# Tuning a nanobody against a bacterial serine/threonine kinase

The target was a serine/threonine protein kinase from Pseudomonadota, possibly a single domain of it.

Target sequence: MVSAASHWGDWRDAPGLDPQAHQPVEEAIRHVGRQMAEFGQSPQHYGLIHADLRLTNLLLHRGETRVIDFDDCGMGWYLHDLAAAISFVEHHASAPQWIENWLRGYEQVAHISDRELAIVPAMLIQRRIQLTAWVGSHRETEMARSLGDAWSSDTVRLCQRYLAGAALPVGV

Starting nanobody, numbered sequentially along the chain: QVQLVESGGGLVQAEGSLRLSCLVSGDSFDFLALGWYRQAPGKQREFVARILYFGNTHYADSVRGRFTISKDNSKKTLYLQMGSLQPEDTAVYYCRLIAFSGYWGQGTQVTVSS

All structures and outcomes here were computed, and none was measured at the bench.

## Round 1: D30→Y

The swap D30→Y in the binder's CDR1 left predicted affinity about level. Aspartate had formed a salt bridge with the target's R161, whereas tyrosine only grazed target A167 and L168. Binder R50 also lost touch with target L117. The salt bridge therefore seemed dispensable, but with no gain, the starting design remained the parent sequence.

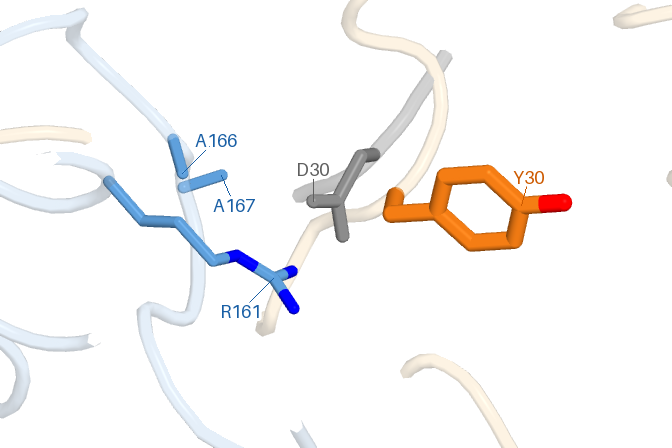
D30→Y near target R161, A166 and A167, with the old side chain in gray, the new one in orange and target residues in blue. Each close-up shows one of several predicted models, with close polar atoms joined by dashes; the text counts only contacts that most of the models share.

## Round 2: Y53→N

Y53→N, in CDR2, was predicted to be tolerated. Both residues hydrogen-bonded to the target's E100 through their backbone, a contact that needs no particular side chain. Binder L32 slipped away from target L103 at no evident cost. The parent sequence kept its tyrosine.

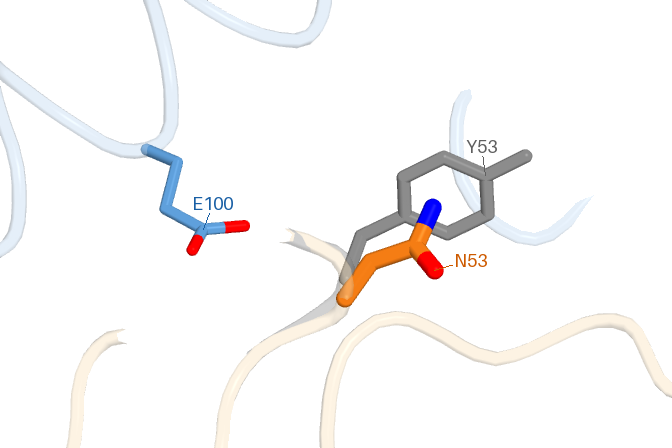
Y53→N beside target E100.

## Round 3: F54→L

With F54→L in CDR2, predicted affinity rose. Phenylalanine had rested against the target's helical P96, Q97 and E100. Leucine kept the latter two and the backbone hydrogen bond to E100, while neighboring G55 lost its own bond to that glutamate.

These local changes did not explain the gain. It may have arisen elsewhere, as binder F31 met target A166 and A167, and binder L97 reached A166. L54 entered the parent sequence.

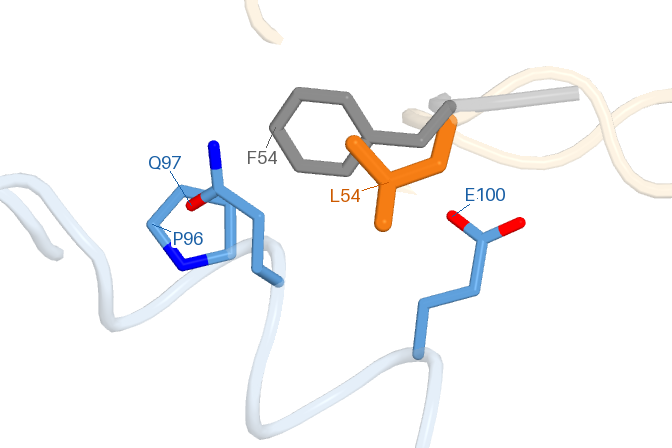
F54→L with target P96, Q97 and E100.

## Round 4: N56→S and F100→Q

N56→S in CDR2 and F100→Q in CDR3 together outperformed the parent sequence in silico. Serine preserved asparagine's backbone and side-chain hydrogen bonds to target E100 and nestled against E100 and R104. Binder F100 had lain against target Q35, E38, F39 and I119, with a backbone bond to A118. Glutamine instead hydrogen-bonded to the side chain and backbone of Q35, something a phenyl ring cannot do.

The pose also shifted. Binder L52 and Y53 gained contact with target L103, F31 traded target A166 and A167 for P96, and D30 lost a backbone bond to target L168. Neither swap could be credited alone, and both were carried forward.

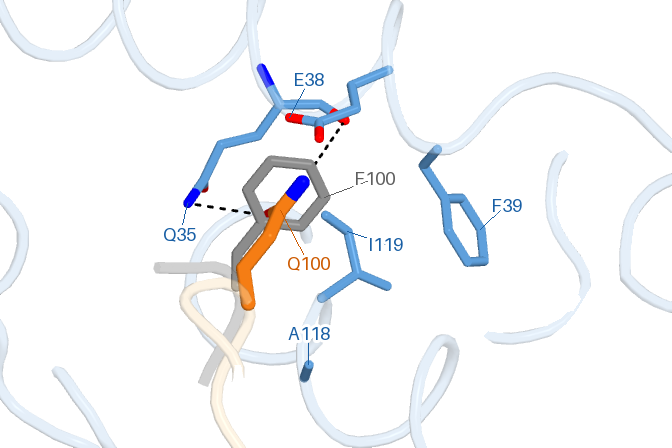
F100→Q among target Q35, E38, F39, A118 and I119.

## Round 5: G102→L

G102→L in CDR3 was predicted to be advantageous. Glycine had made no lasting contact, whereas leucine lay along the target helix at D114, R115 and A118. Binder I98 also reached target A118, and binder Q100 gave up packing against Q35 while gaining target G165 and a hydrogen bond to the backbone of A166. Binder R96 lost some packing against target D114.

Replacing a flexible glycine may have helped seat the whole loop, beyond any benefit from leucine's own contacts. This design became the parent sequence.

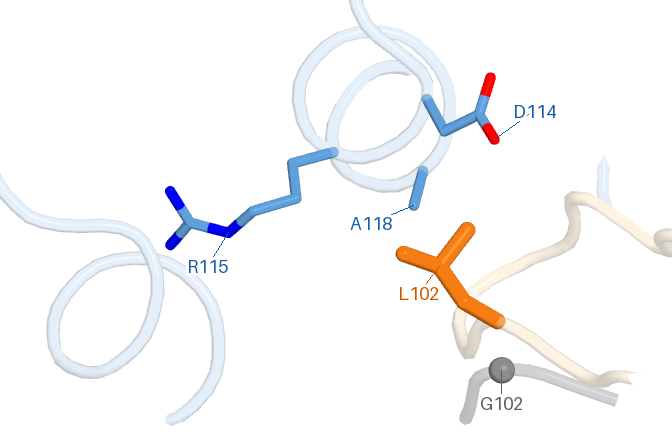
G102→L beside target D114, R115 and A118.

## Round 6: R96→L and L102→F

The CDR3 pair R96→L and L102→F ranked level with the parent sequence. Arginine's salt bridge to target D114 gave way to a faint touch from leucine, while phenylalanine covered the same D114, R115 and A118 patch as L102. Either the salt bridge mattered little or the larger ring offset its loss. Neither swap was kept.

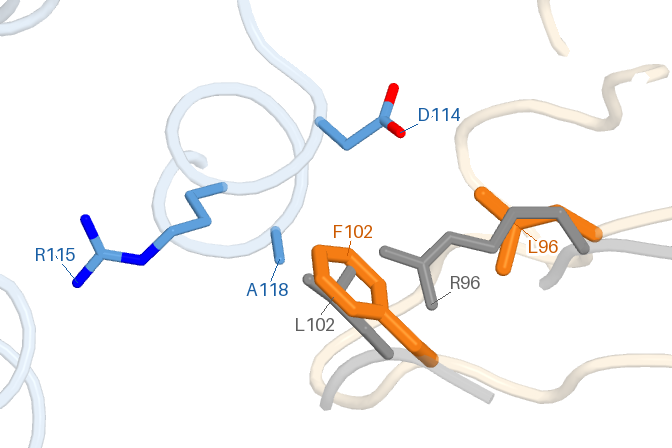
R96→L and L102→F near target D114, R115 and A118.

## Round 7: L54→M

Predicted affinity held steady with L54→M in CDR2. Methionine, another nonpolar side chain, reproduced leucine's contacts in the current parent sequence, lying against target P96, Q97 and E100 and keeping the backbone bond to E100. Leucine stayed.

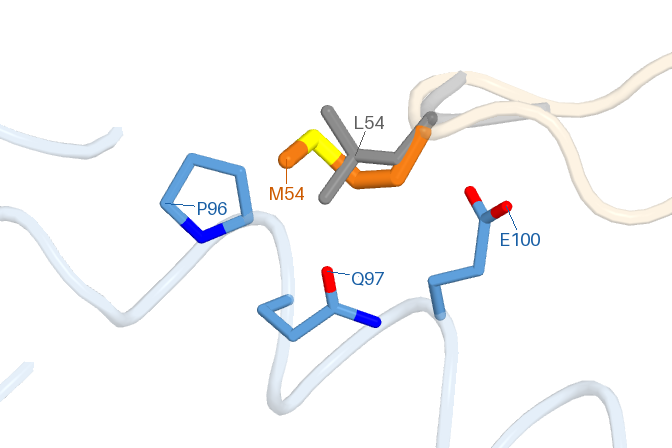
L54→M against target P96, Q97 and E100.

## Round 8: R50→K and Q100→T

Predicted affinity fell with R50→K in CDR2 and Q100→T in CDR3. Lysine retained arginine's hydrogen bond to the target's I112 backbone and its contact with L117, but lost the salt bridges to E107 and D114.

Binder Q100 had by now been hydrogen-bonding to target H31 and the backbones of Y162 and A166, while touching P121, Y162 and G165. The shorter threonine kept G165 and A166 and added a backbone bond to target Q35, but no longer reached H31, P121 or Y162. Either swap could have been responsible, and both were dropped.

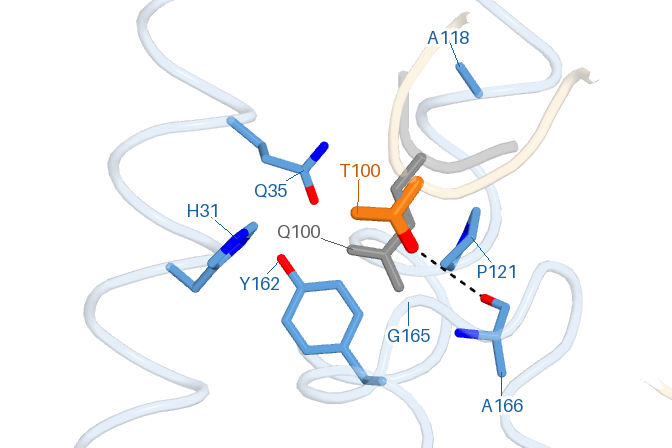
Q100→T with target H31, Q35, A118, P121, Y162, G165 and A166.

## Round 9: R50→V

On its own, R50→V was predicted to be tolerated. Valine made no persistent target contact, giving up the salt bridges to E107 and D114 along with the I112 and L117 contacts. Salt bridges can be worth little when charged groups must shed water to form them. The result pointed toward Q100→T as the likelier culprit in round 8, without proving it. R50 was retained.

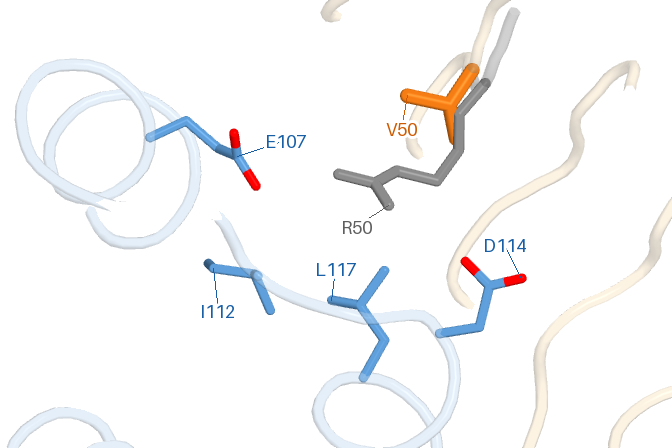
R50→V near target E107, I112, D114 and L117.

## Round 10: L54→F

The reversion L54→F made no appreciable difference to the ranking. Phenylalanine matched leucine's contacts with target P96, Q97 and E100. Elsewhere, binder L32 gained target L103 and binder Y53 lost target L168. Leucine's advantage in round 3 thus seemed to depend on the earlier sequence or pose. The parent sequence was unchanged.

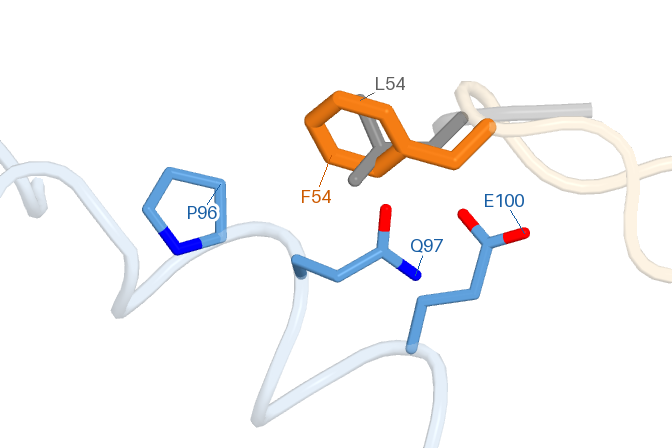
L54→F alongside target P96, Q97 and E100.

## Round 11: G55→S

G55→S in CDR2 was neutral in silico. Serine kept glycine's backbone hydrogen bond to target E100, and its hydroxyl found no new partner. The loop apparently had room for a small side chain but gained nothing from it, so glycine remained.

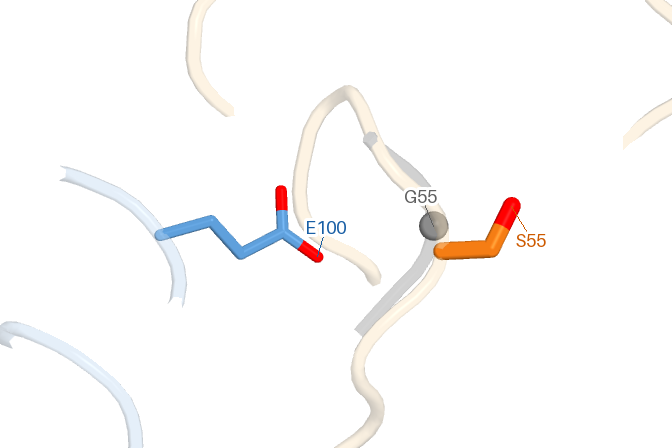
G55→S next to target E100.

## Round 12: L54→K and I98→H

L54→K in CDR2 combined with I98→H in CDR3 underperformed the parent sequence in silico. Lysine kept leucine's contacts with target P96, Q97 and E100 but formed no salt bridge. Isoleucine had fitted against target D114, L117 and A118. Histidine added a hydrogen bond to D114 but lost A118, and binder L102 lost target R115.

A polar ring may have suited the nonpolar L117 and A118 surface poorly, though the lysine could not be excluded as the cause. Both swaps were discarded.

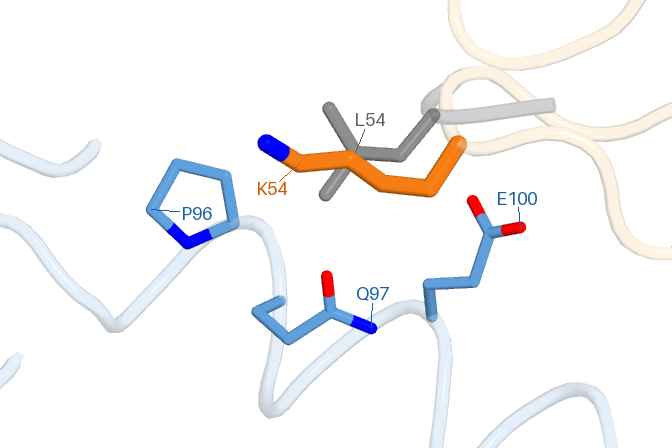
L54→K with target P96, Q97 and E100.

## Round 13: R50→N

R50→N ranked about the same as the parent sequence. Asparagine exchanged arginine's contacts with target E107, I112, D114 and L117 for a hydrogen bond to target R104, which binder L52 and S56 also engaged in new ways. As with valine, the positive charge appeared optional. The swap was not adopted.

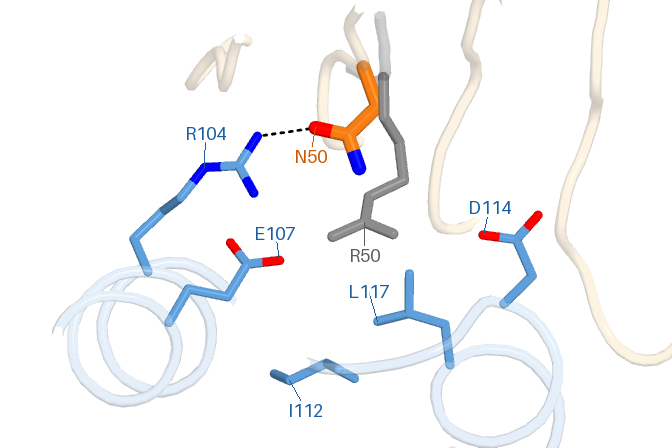
R50→N amid target R104, E107, I112, D114 and L117.

## Round 14: L54→G

L54→G left predicted affinity essentially unmoved. Packing against target P96, Q97 and E100 vanished, but the backbone bond to E100 survived. Binder L32 gained target P121, while S56 lost its packing against target R104. Position 54 seemed to contribute mainly through its backbone. Leucine again stayed in place.

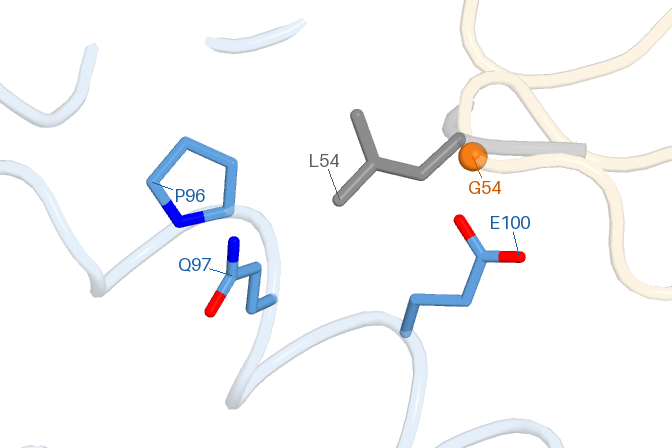
L54→G by target P96, Q97 and E100.

## Round 15: L102→T

L102→T in CDR3 was predicted to be tolerated. Where leucine had spanned target D114, R115 and A118, threonine merely brushed A118. Binder R96 drew closer to target D114, while R50 lost its salt bridge there. Extensive packing thus looked unnecessary at this position, and the gain in round 5 may have owed more to replacing glycine. The parent sequence stood.

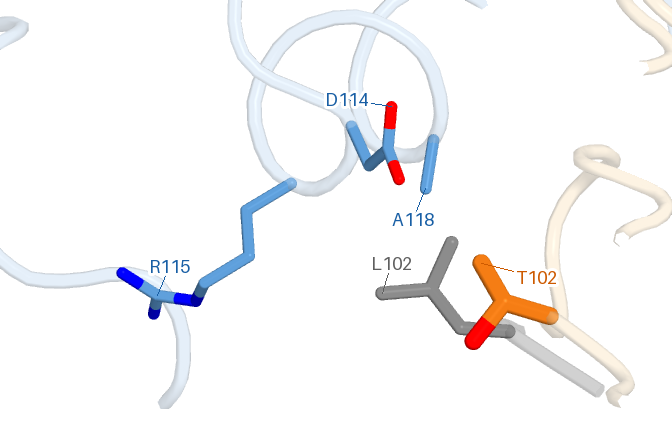
L102→T near target D114, R115 and A118.

## The resulting design

The best design was the one from round 5, carrying F54→L, N56→S, F100→Q and G102→L. It ranked far better than the start, and its interface was predicted with confidence.

Final sequence: QVQLVESGGGLVQAEGSLRLSCLVSGDSFDFLALGWYRQAPGKQREFVARILYLGSTHYADSVRGRFTISKDNSKKTLYLQMGSLQPEDTAVYYCRLIAQSLYWGQGTQVTVSS

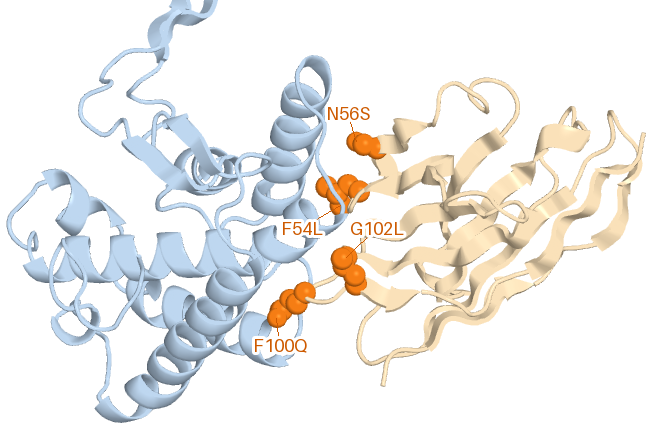
The whole final complex, with the target in pale blue, the binder in pale orange and side chains that differ from the start as orange spheres.

## What the target wants from a binder

The predictions favored a CDR2 whose backbone, from position 53 to 56, hydrogen-bonded to target E100, supported by the small polar S56. Nearby, binder F31, L52 and Y53 covered a nonpolar surface made of target P96, L103, L117 and L168. Side-chain identity mattered little at position 54 in the later rounds.

In CDR3, the predictions favored a long, neutral hydrogen-bonding residue at 100, where glutamine linked target H31 to the Y162 to A166 stretch, and a nonpolar residue at 98 against target L117 and A118. Both preferences were inferred from paired swaps. At 102, leucine ranked above glycine, and threonine did about as well as leucine.

Binder Y37, R50 and R96 met the target's acidic D114, yet designs lacking either arginine could rank just as well, so salt bridges were a poor guide. The predictions argued against the pairs R50→K with Q100→T and L54→K with I98→H, most plausibly because they shortened the side chain at 100 or made the one at 98 polar.